# Fitting a helical minibinder to FtsE

A single valine stood out on the target, because binder helices met over it, pressing on its side chain and hydrogen bonding to its backbone. That target was the cell division ATP-binding protein FtsE, from the bacterial candidate phyla. Every structure and outcome here was computed, and none was checked by experiment.

The target sequence: MIKFKNVTKIYCSVNSEQITALENVSFDIQPKEFVSIVGKSGAGKTTLIKLLMGEEKLTSGEIFFDGINVSKIKPKELQELRRRIGVVFQDYKLLPTKTVYENVSYVMQVIGTSDIDIKRDIPQVLEMVGLDQRAFNFPCELSGGEQQRLAIARALIHRPEVIIADEPTGNLDVYNTFEIVNLLKKIHNFGTTIILATHDKTIVDSLKKRVIALNEGKLIRDDHNGNFIF

The starting 81-residue binder: MSESWRKVQNALFNWQTPGIDPDLEELIAELRKAIAESDVLEDPEARRLIRKWLNSDDDMEIIELSILIMIQYNKLRRAAQ

In silico complex, binder last:
Amino acid sequence: MIKFKNVTKIYCSVNSEQITALENVSFDIQPKEFVSIVGKSGAGKTTLIKLLMGEEKLTSGEIFFDGINVSKIKPKELQELRRRIGVVFQDYKLLPTKTVYENVSYVMQVIGTSDIDIKRDIPQVLEMVGLDQRAFNFPCELSGGEQQRLAIARALIHRPEVIIADEPTGNLDVYNTFEIVNLLKKIHNFGTTIILATHDKTIVDSLKKRVIALNEGKLIRDDHNGNFIF
Amino acid sequence: MSESWRKVQNALFNWQTPGIDPDLEELIAELRKAIAESDVLEDPEARRLIRKWLNSDDDMEIIELSILIMIQYNKLRRAAQ
Repeated sequence: MIKFKNVTKIYCSVNSEQITALENVSFDIQPKEFVSIVGKSGAGKTTLIKLLMGEEKLTSGEIFFDGINVSKIKPKELQELRRRIGVVFQDYKLLPTKTVYENVSYVMQVIGTSDIDIKRDIPQVLEMVGLDQRAFNFPCELSGGEQQRLAIARALIHRPEVIIADEPTGNLDVYNTFEIVNLLKKIHNFGTTIILATHDKTIVDSLKKRVIALNEGKLIRDDHNGNFIF
Repeated sequence: MSESWRKVQNALFNWQTPGIDPDLEELIAELRKAIAESDVLEDPEARRLIRKWLNSDDDMEIIELSILIMIQYNKLRRAAQ
């Protein structure tokens, strides 16, 4: 599904300072995997996601999504790729004057989905994330955990093949952190590929899923958790 | 649809994802171009939304109105089929 081949990303400032965000990173992710990308803040997790989404250009190497070279992709093809990926960030943006239902449905309305399909699909997604009783609430009436579930519902509604969650629990207490992690596991069990980027080792250890560790832009570990591939 | 409307659609779809860059100034420029290239101003509801959009100085209101304009455009396209 996703393949990084010798990926390097270097940022240059006006003062000729260079920051190597990723250095010679190689790995692949198969369809329907649950993979945790772990590392401290600044280890390269967000840069990796931005490169995959085509938001940043890599300095060297190649990135593939289903055999499509993202580093050479044309703008129209890039937008089609982005519709196959759902991204959830810690600092999600919500429409404060729109209800929970409207914050999810606008995604489908913007891309021209029929009203019949929207009315069918929104209640199902809201139920999946535990917001079905909140459909007519506004974001200011939601807890931080509920707002994060709303962002996940919005990322899900266009039926992505991959959900990438970048520090999705960084603003949450322990109880809400557990609830979001369980939601990601539920989504994975329905056949969605999950990439969880986090610095919280407790979360990662509790998951017992594949772990890719980054340190200062370098891949230092790729543990398949002792599965049958040996 | 025109390339400008496609760019607006993509920017609004991507707005939900803060790590992907919907530059607000670029969104405004593309939406202005899309409106000028189409007959969307013939629709009274679209005119009402676009008038409010042109007179707004609040970033969140500009985003919300851009979404409503895109939704109205999609309705007009479906009705013309």

The binder's helix 1 lay among target residues R83, K93 and V110, while its helix 4 ran from target L95 toward G112. At each step, a script edited the running best.

## Helix 1 near the target's R83 and K93

The first step was N10D/R51H. Binder N10 rested on target Q79 and hydrogen bonded to R83, while R51, in binder helix 3, had no lasting contact. The predicted effect was positive, and both edits were kept. D10 stayed on Q79 and formed a salt bridge with R83; H51 remained uninvolved. Charge pairing was the likely benefit, though the edits were never separated.

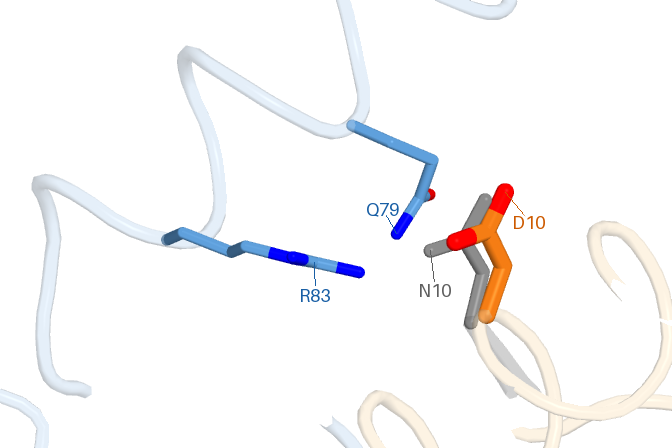
N10D, with the old side chain gray, the new one orange, and target Q79 and R83 blue. In every panel, a dashed line is a polar contact in that particular model; a bond that most other predictions lack is treated as absent in the text.

Next came W15N. The tryptophan lay against target K93 and L95, with a backbone hydrogen bond to K93. The variant was a far poorer predicted binder and was dropped. It could not be placed reliably on the target, suggesting that the broad ring was an anchor a small amide could not replace.

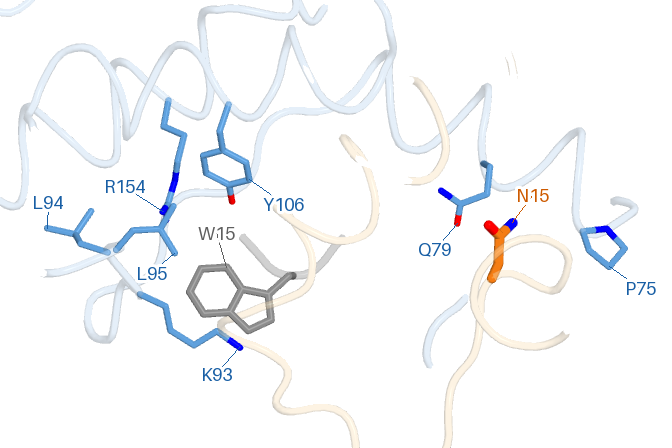
W15N overlaid on the earlier pose, near target K93, L95 and Y106.

## Helix 4 at the target's G112 loop

R78A removed an arginine that hydrogen bonded to the backbone of target G112 and T113. Predicted affinity was about the same, and R78 stayed. Alanine made no lasting contact, so those bonds seemed dispensable.

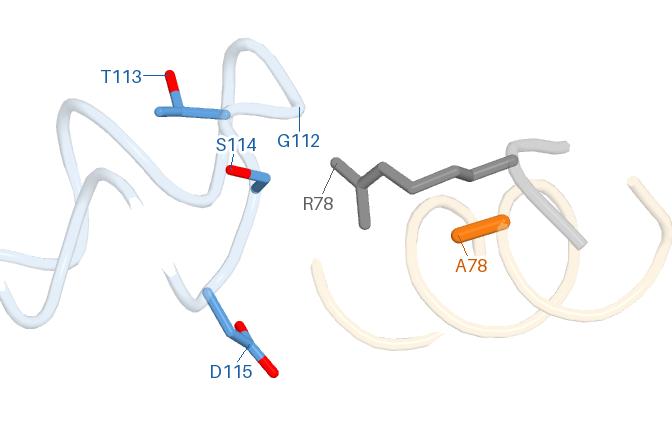
R78A beside target G112 and T113.

R78L swapped the same loop-binding arginine for leucine. The predicted effect was roughly neutral, leaving the running best in place. Leucine leaned on target G112, apparently worth no more than the polar contacts it replaced.

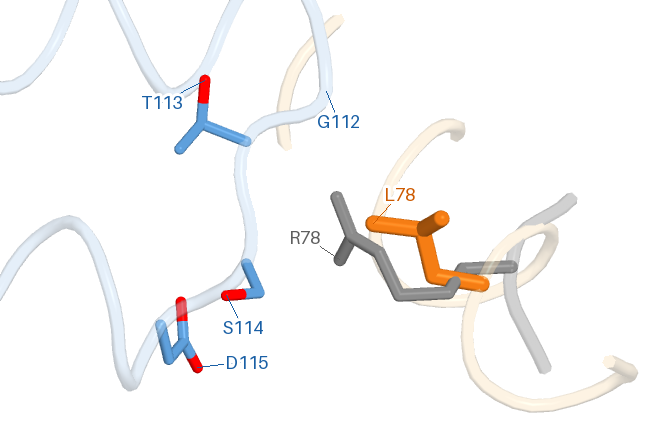
R78L beside target G112 and T113.

## Along helix 1

Q9Y/P18M altered a glutamine that hydrogen bonded to target R83 and the V110 backbone while touching V110 and I111, and a proline resting on target F89. The modelled interface deteriorated, and neither edit was kept. M18 reached target M53, R82, I85 and V87, but Y9 retained only the V110 packing, and binder L12, W15 and T17 lost contacts. The missing glutamine bonds were a plausible cause, although M18 could have shared the blame.

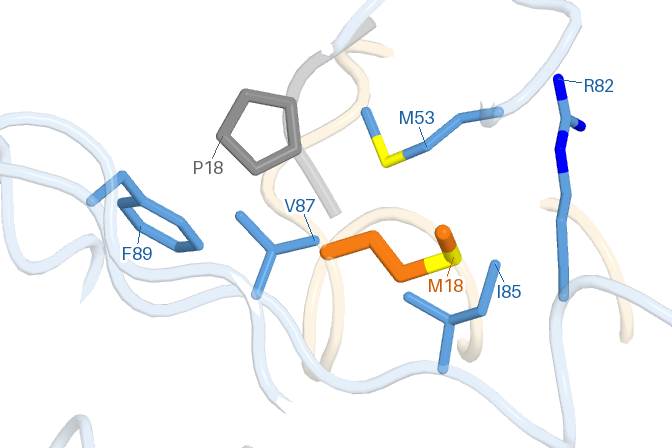
P18M among target M53, R82, I85, V87 and F89, with the old binder overlaid on the new pose.

R6M/Q9L replaced that same glutamine, along with an arginine lying against the like-charged target K76. Predicted affinity was much lower, and the pair was discarded. M6 only grazed target R83, and L9 touched V110 and I111 without hydrogen bonding. Both replacements of Q9 thus pointed to a need for its amide, though neither was tested alone.

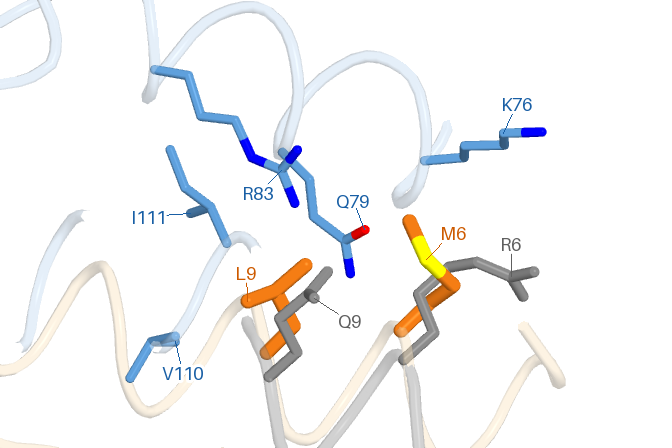
R6M/Q9L with target K76, R83, V110 and I111.

## Helices 4 and 3

In E64S/I71Y, the original glutamate hydrogen bonded to target T97, and the isoleucine touched Q109. The result was about level by the score and was not adopted. S64 merely brushed target L95, T97 and K98, while Y71 kept Q109 and added a hydrogen bond to D115. A loss and a gain may have cancelled.

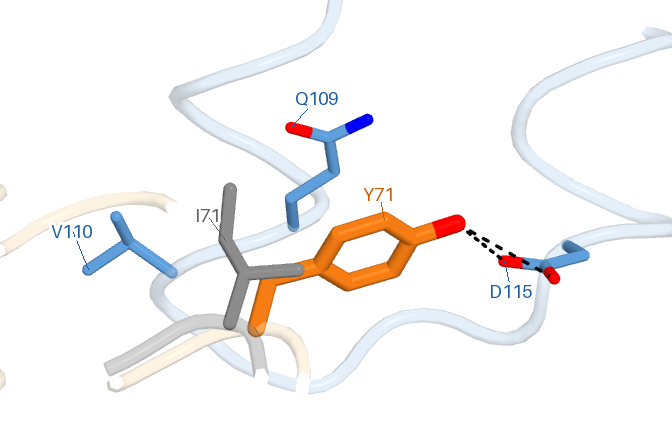
I71Y with target Q109, V110 and D115.

L54E changed a helix 3 leucine with no persistent target contact. This was a better predicted binder and became the running best. E54 also stayed clear of the target, but helix 1 contacts shifted. Binder Q16 gained a hydrogen bond to the target's V107 backbone, and binder T17 and P18 met target H158 and M53, respectively, while some other contacts disappeared. The contacts offered no direct explanation.

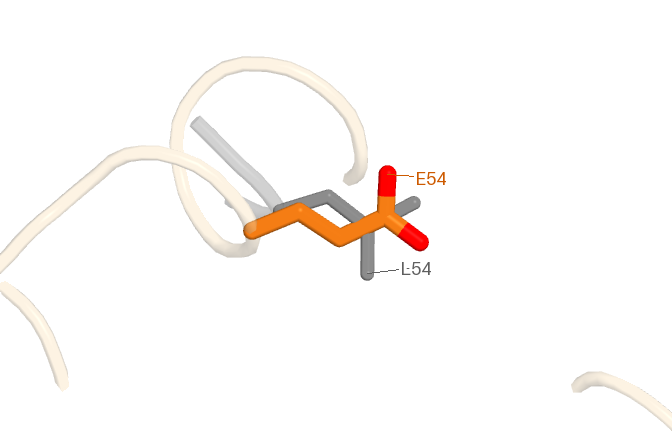
L54E, with no target residue near enough to draw.

## The target's basic residues R82 and K93

N14D put a charge on a residue that hydrogen bonded to target Q79. The predicted effect was negative, so N14 stayed. The aspartate kept that bond and even added a salt bridge to target R82, but binder W15 lost its packing on K93, and binder Q16 lost its bonds to V107 and R154. The new pairing seemed to come at its neighbours' expense.

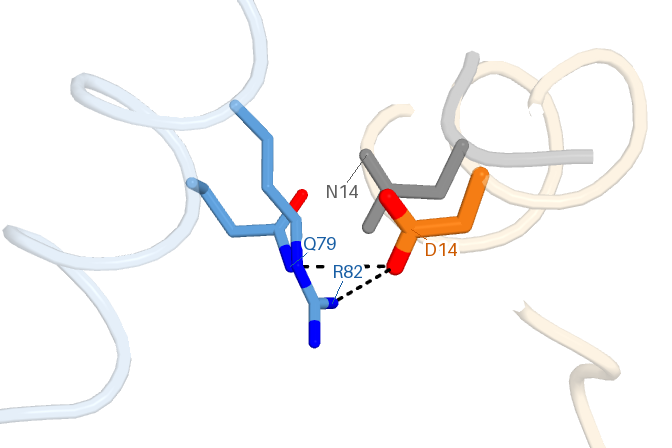
N14D with target Q79 and R82.

N14D/D21Y combined that edit with replacement of a loop aspartate that formed a salt bridge with target K93. It was far inferior to the running best by the score and was rejected. D14 again paired with target R82, while Y21 simply lay against K93. Since N14D alone had cost less, the salt bridge from D21 probably mattered.

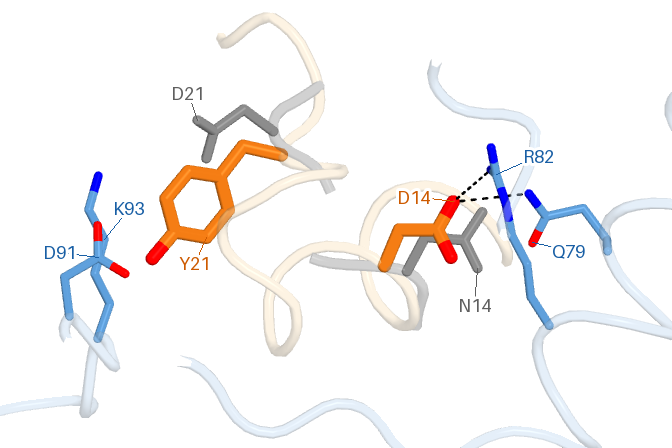
N14D/D21Y with target Q79, R82, D91 and K93.

## The end of helix 4

R78K exchanged an arginine that now paired with target D115 as well as bonding to the G112 and T113 backbone. Predicted affinity hardly moved, and R78 remained. Lysine preserved the salt bridge and the T113 bond, but given the alanine and leucine results, this position simply appeared tolerant.

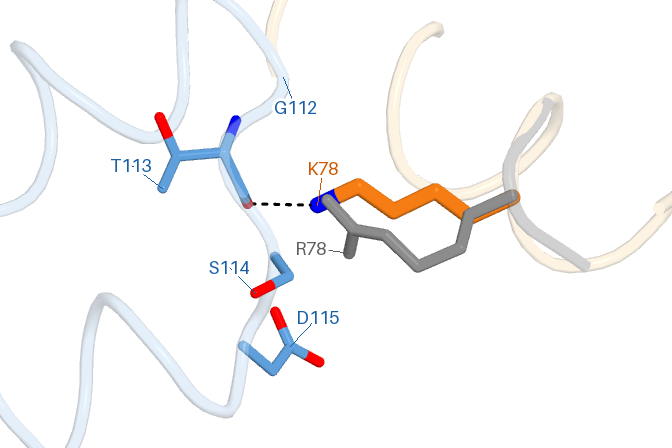
R78K with target G112, T113 and D115.

## The patch around the target's V87

P18H/W53L changed a proline now touching target M53 and V87, and a binder helix 3 tryptophan with no lasting target contact. The modelled interface improved, and both edits were carried forward. H18 kept the proline's contacts, added target R82, and hydrogen bonded to the backbone of R82 and I85. Binder L53 stayed off the interface. A ring able both to pack and to hydrogen bond probably suited this patch, though the histidine was never tested alone.

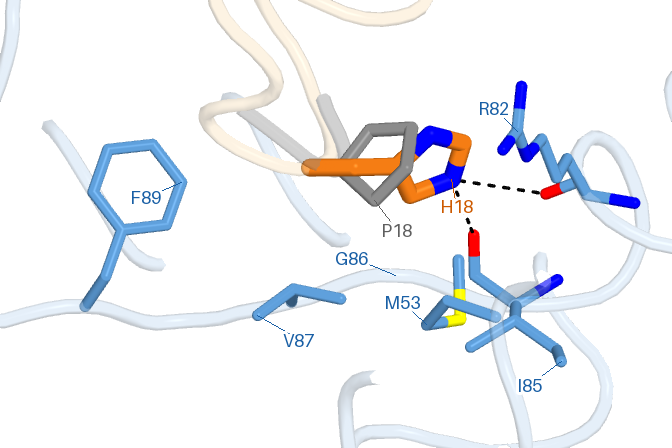
P18H with target M53, R82, I85 and V87.

## Around the target's Y106, V107 and V110

F13I/I71M replaced a phenylalanine nestled among target R83, V107, I111 and H158, and an isoleucine on Y106, Q109 and V110. Predicted affinity was lower, and the running best stood. I13 reached only V110 and I111, while M71 let go of V110. The smaller side chain probably underfilled the ring's space, but either edit could have contributed.

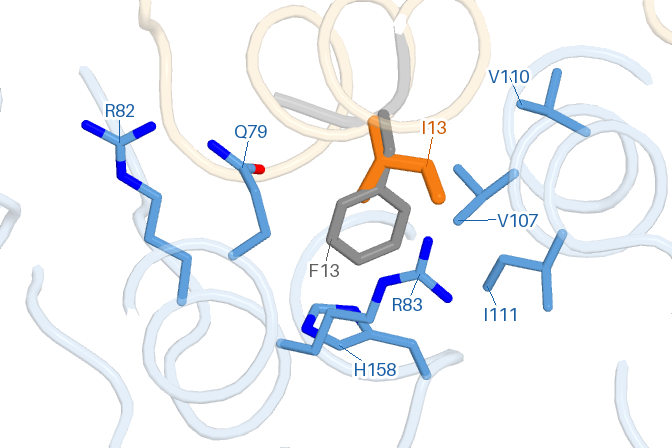
F13I among target R83, V107, V110, I111 and H158.

M70F altered a methionine lying on target V110. The variant was inferior by the score and was set aside. Phenylalanine still touched V110, but binder I71 lost that valine and binder Q9 lost target I111. The rigid ring may have crowded a spot that flexible methionine fitted.

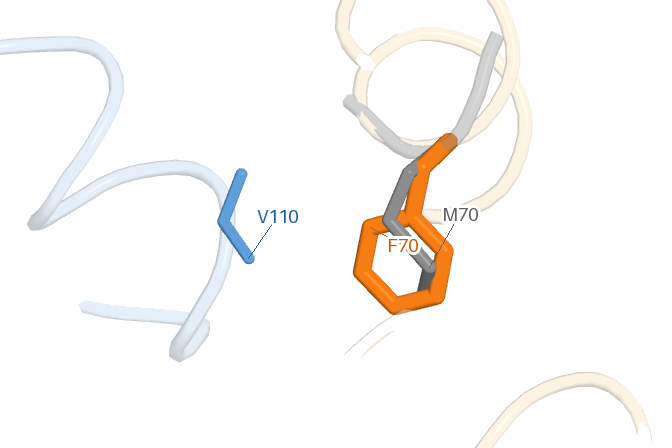
M70F against target V110.

Q16V/G19I changed a glutamine that touched target V107 and hydrogen bonded to its backbone, and a loop glycine that skimmed target F89 and K93. The result was a poorer predicted binder, and it was not kept. I19 found target M53 and R82. V16 still touched V107 but lost both that hydrogen bond and the one from its own backbone to target R154, and binder T17 lost its backbone pairing with target V87. Either edit might have disturbed this network.

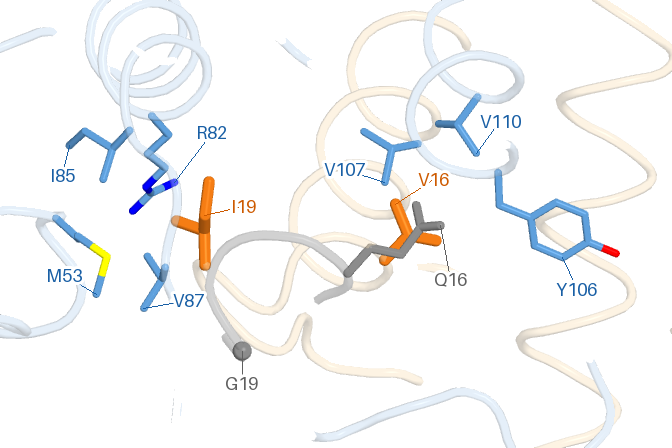
Q16V/G19I with target M53, R82, V87 and V107.

L68M replaced a helix 4 leucine resting on target K98 and Y106. The predicted effect was negligible, and L68 stayed. Methionine touched only K98, while binder G19 gained a backbone hydrogen bond to target K93, apparently an even trade.

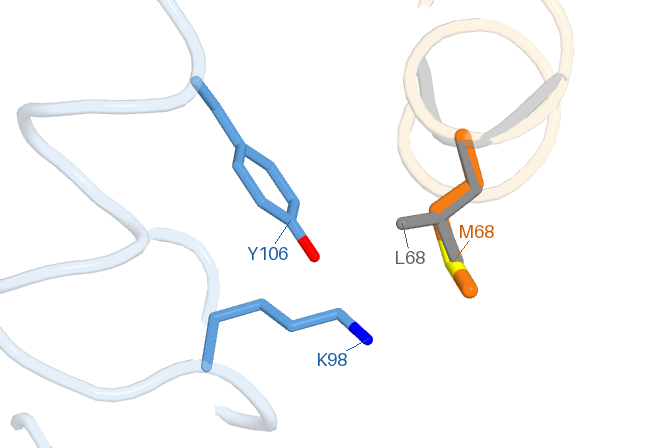
L68M with target K98 and Y106.

## The whole interface

The overall best carried N10D/P18H/R51H/W53L/L54E and was a far better predicted binder than the start.

Its sequence: MSESWRKVQDALFNWQTHGIDPDLEELIAELRKAIAESDVLEDPEARRLIHKLENSDDDMEIIELSILIMIQYNKLRRAAQ

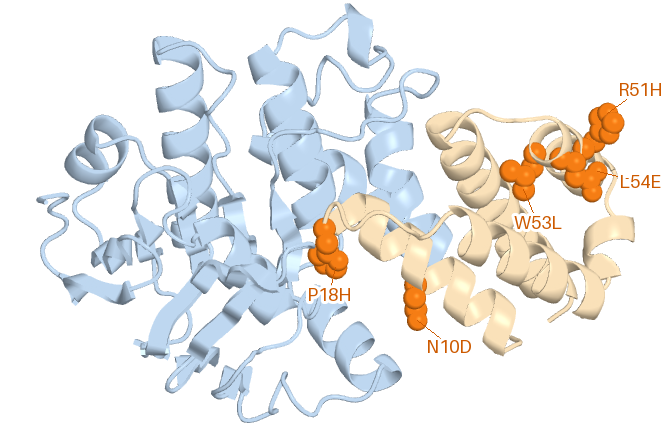
The final complex, with the target pale blue, the binder pale orange, and side chains changed from the start as orange spheres.

The predictions favored a binder helix 1 with large aromatics at 13 and 15, covering the target's V107 and I111 surface and its K93 and L95 loop. They favored side chains that both packed and hydrogen bonded to target backbone: glutamines at 9 and 16, and histidine at 18. Of these positions, only 15 was edited alone.

Acidic binder residues were favored selectively. Aspartate suited position 21, beside target K93, and apparently position 10, although its salt bridge to target R83 was absent from the final model. Glutamate at 54 helped without touching the target. On helix 4, the models preferred methionine at 70, against target V110, and tolerated the edits at 68 and 78.

What the predictions advised against was shrinking the aromatics, making the glutamines hydrophobic, placing phenylalanine at 70, or adding an acid at 14, where a new salt bridge came with the loss of neighbouring contacts.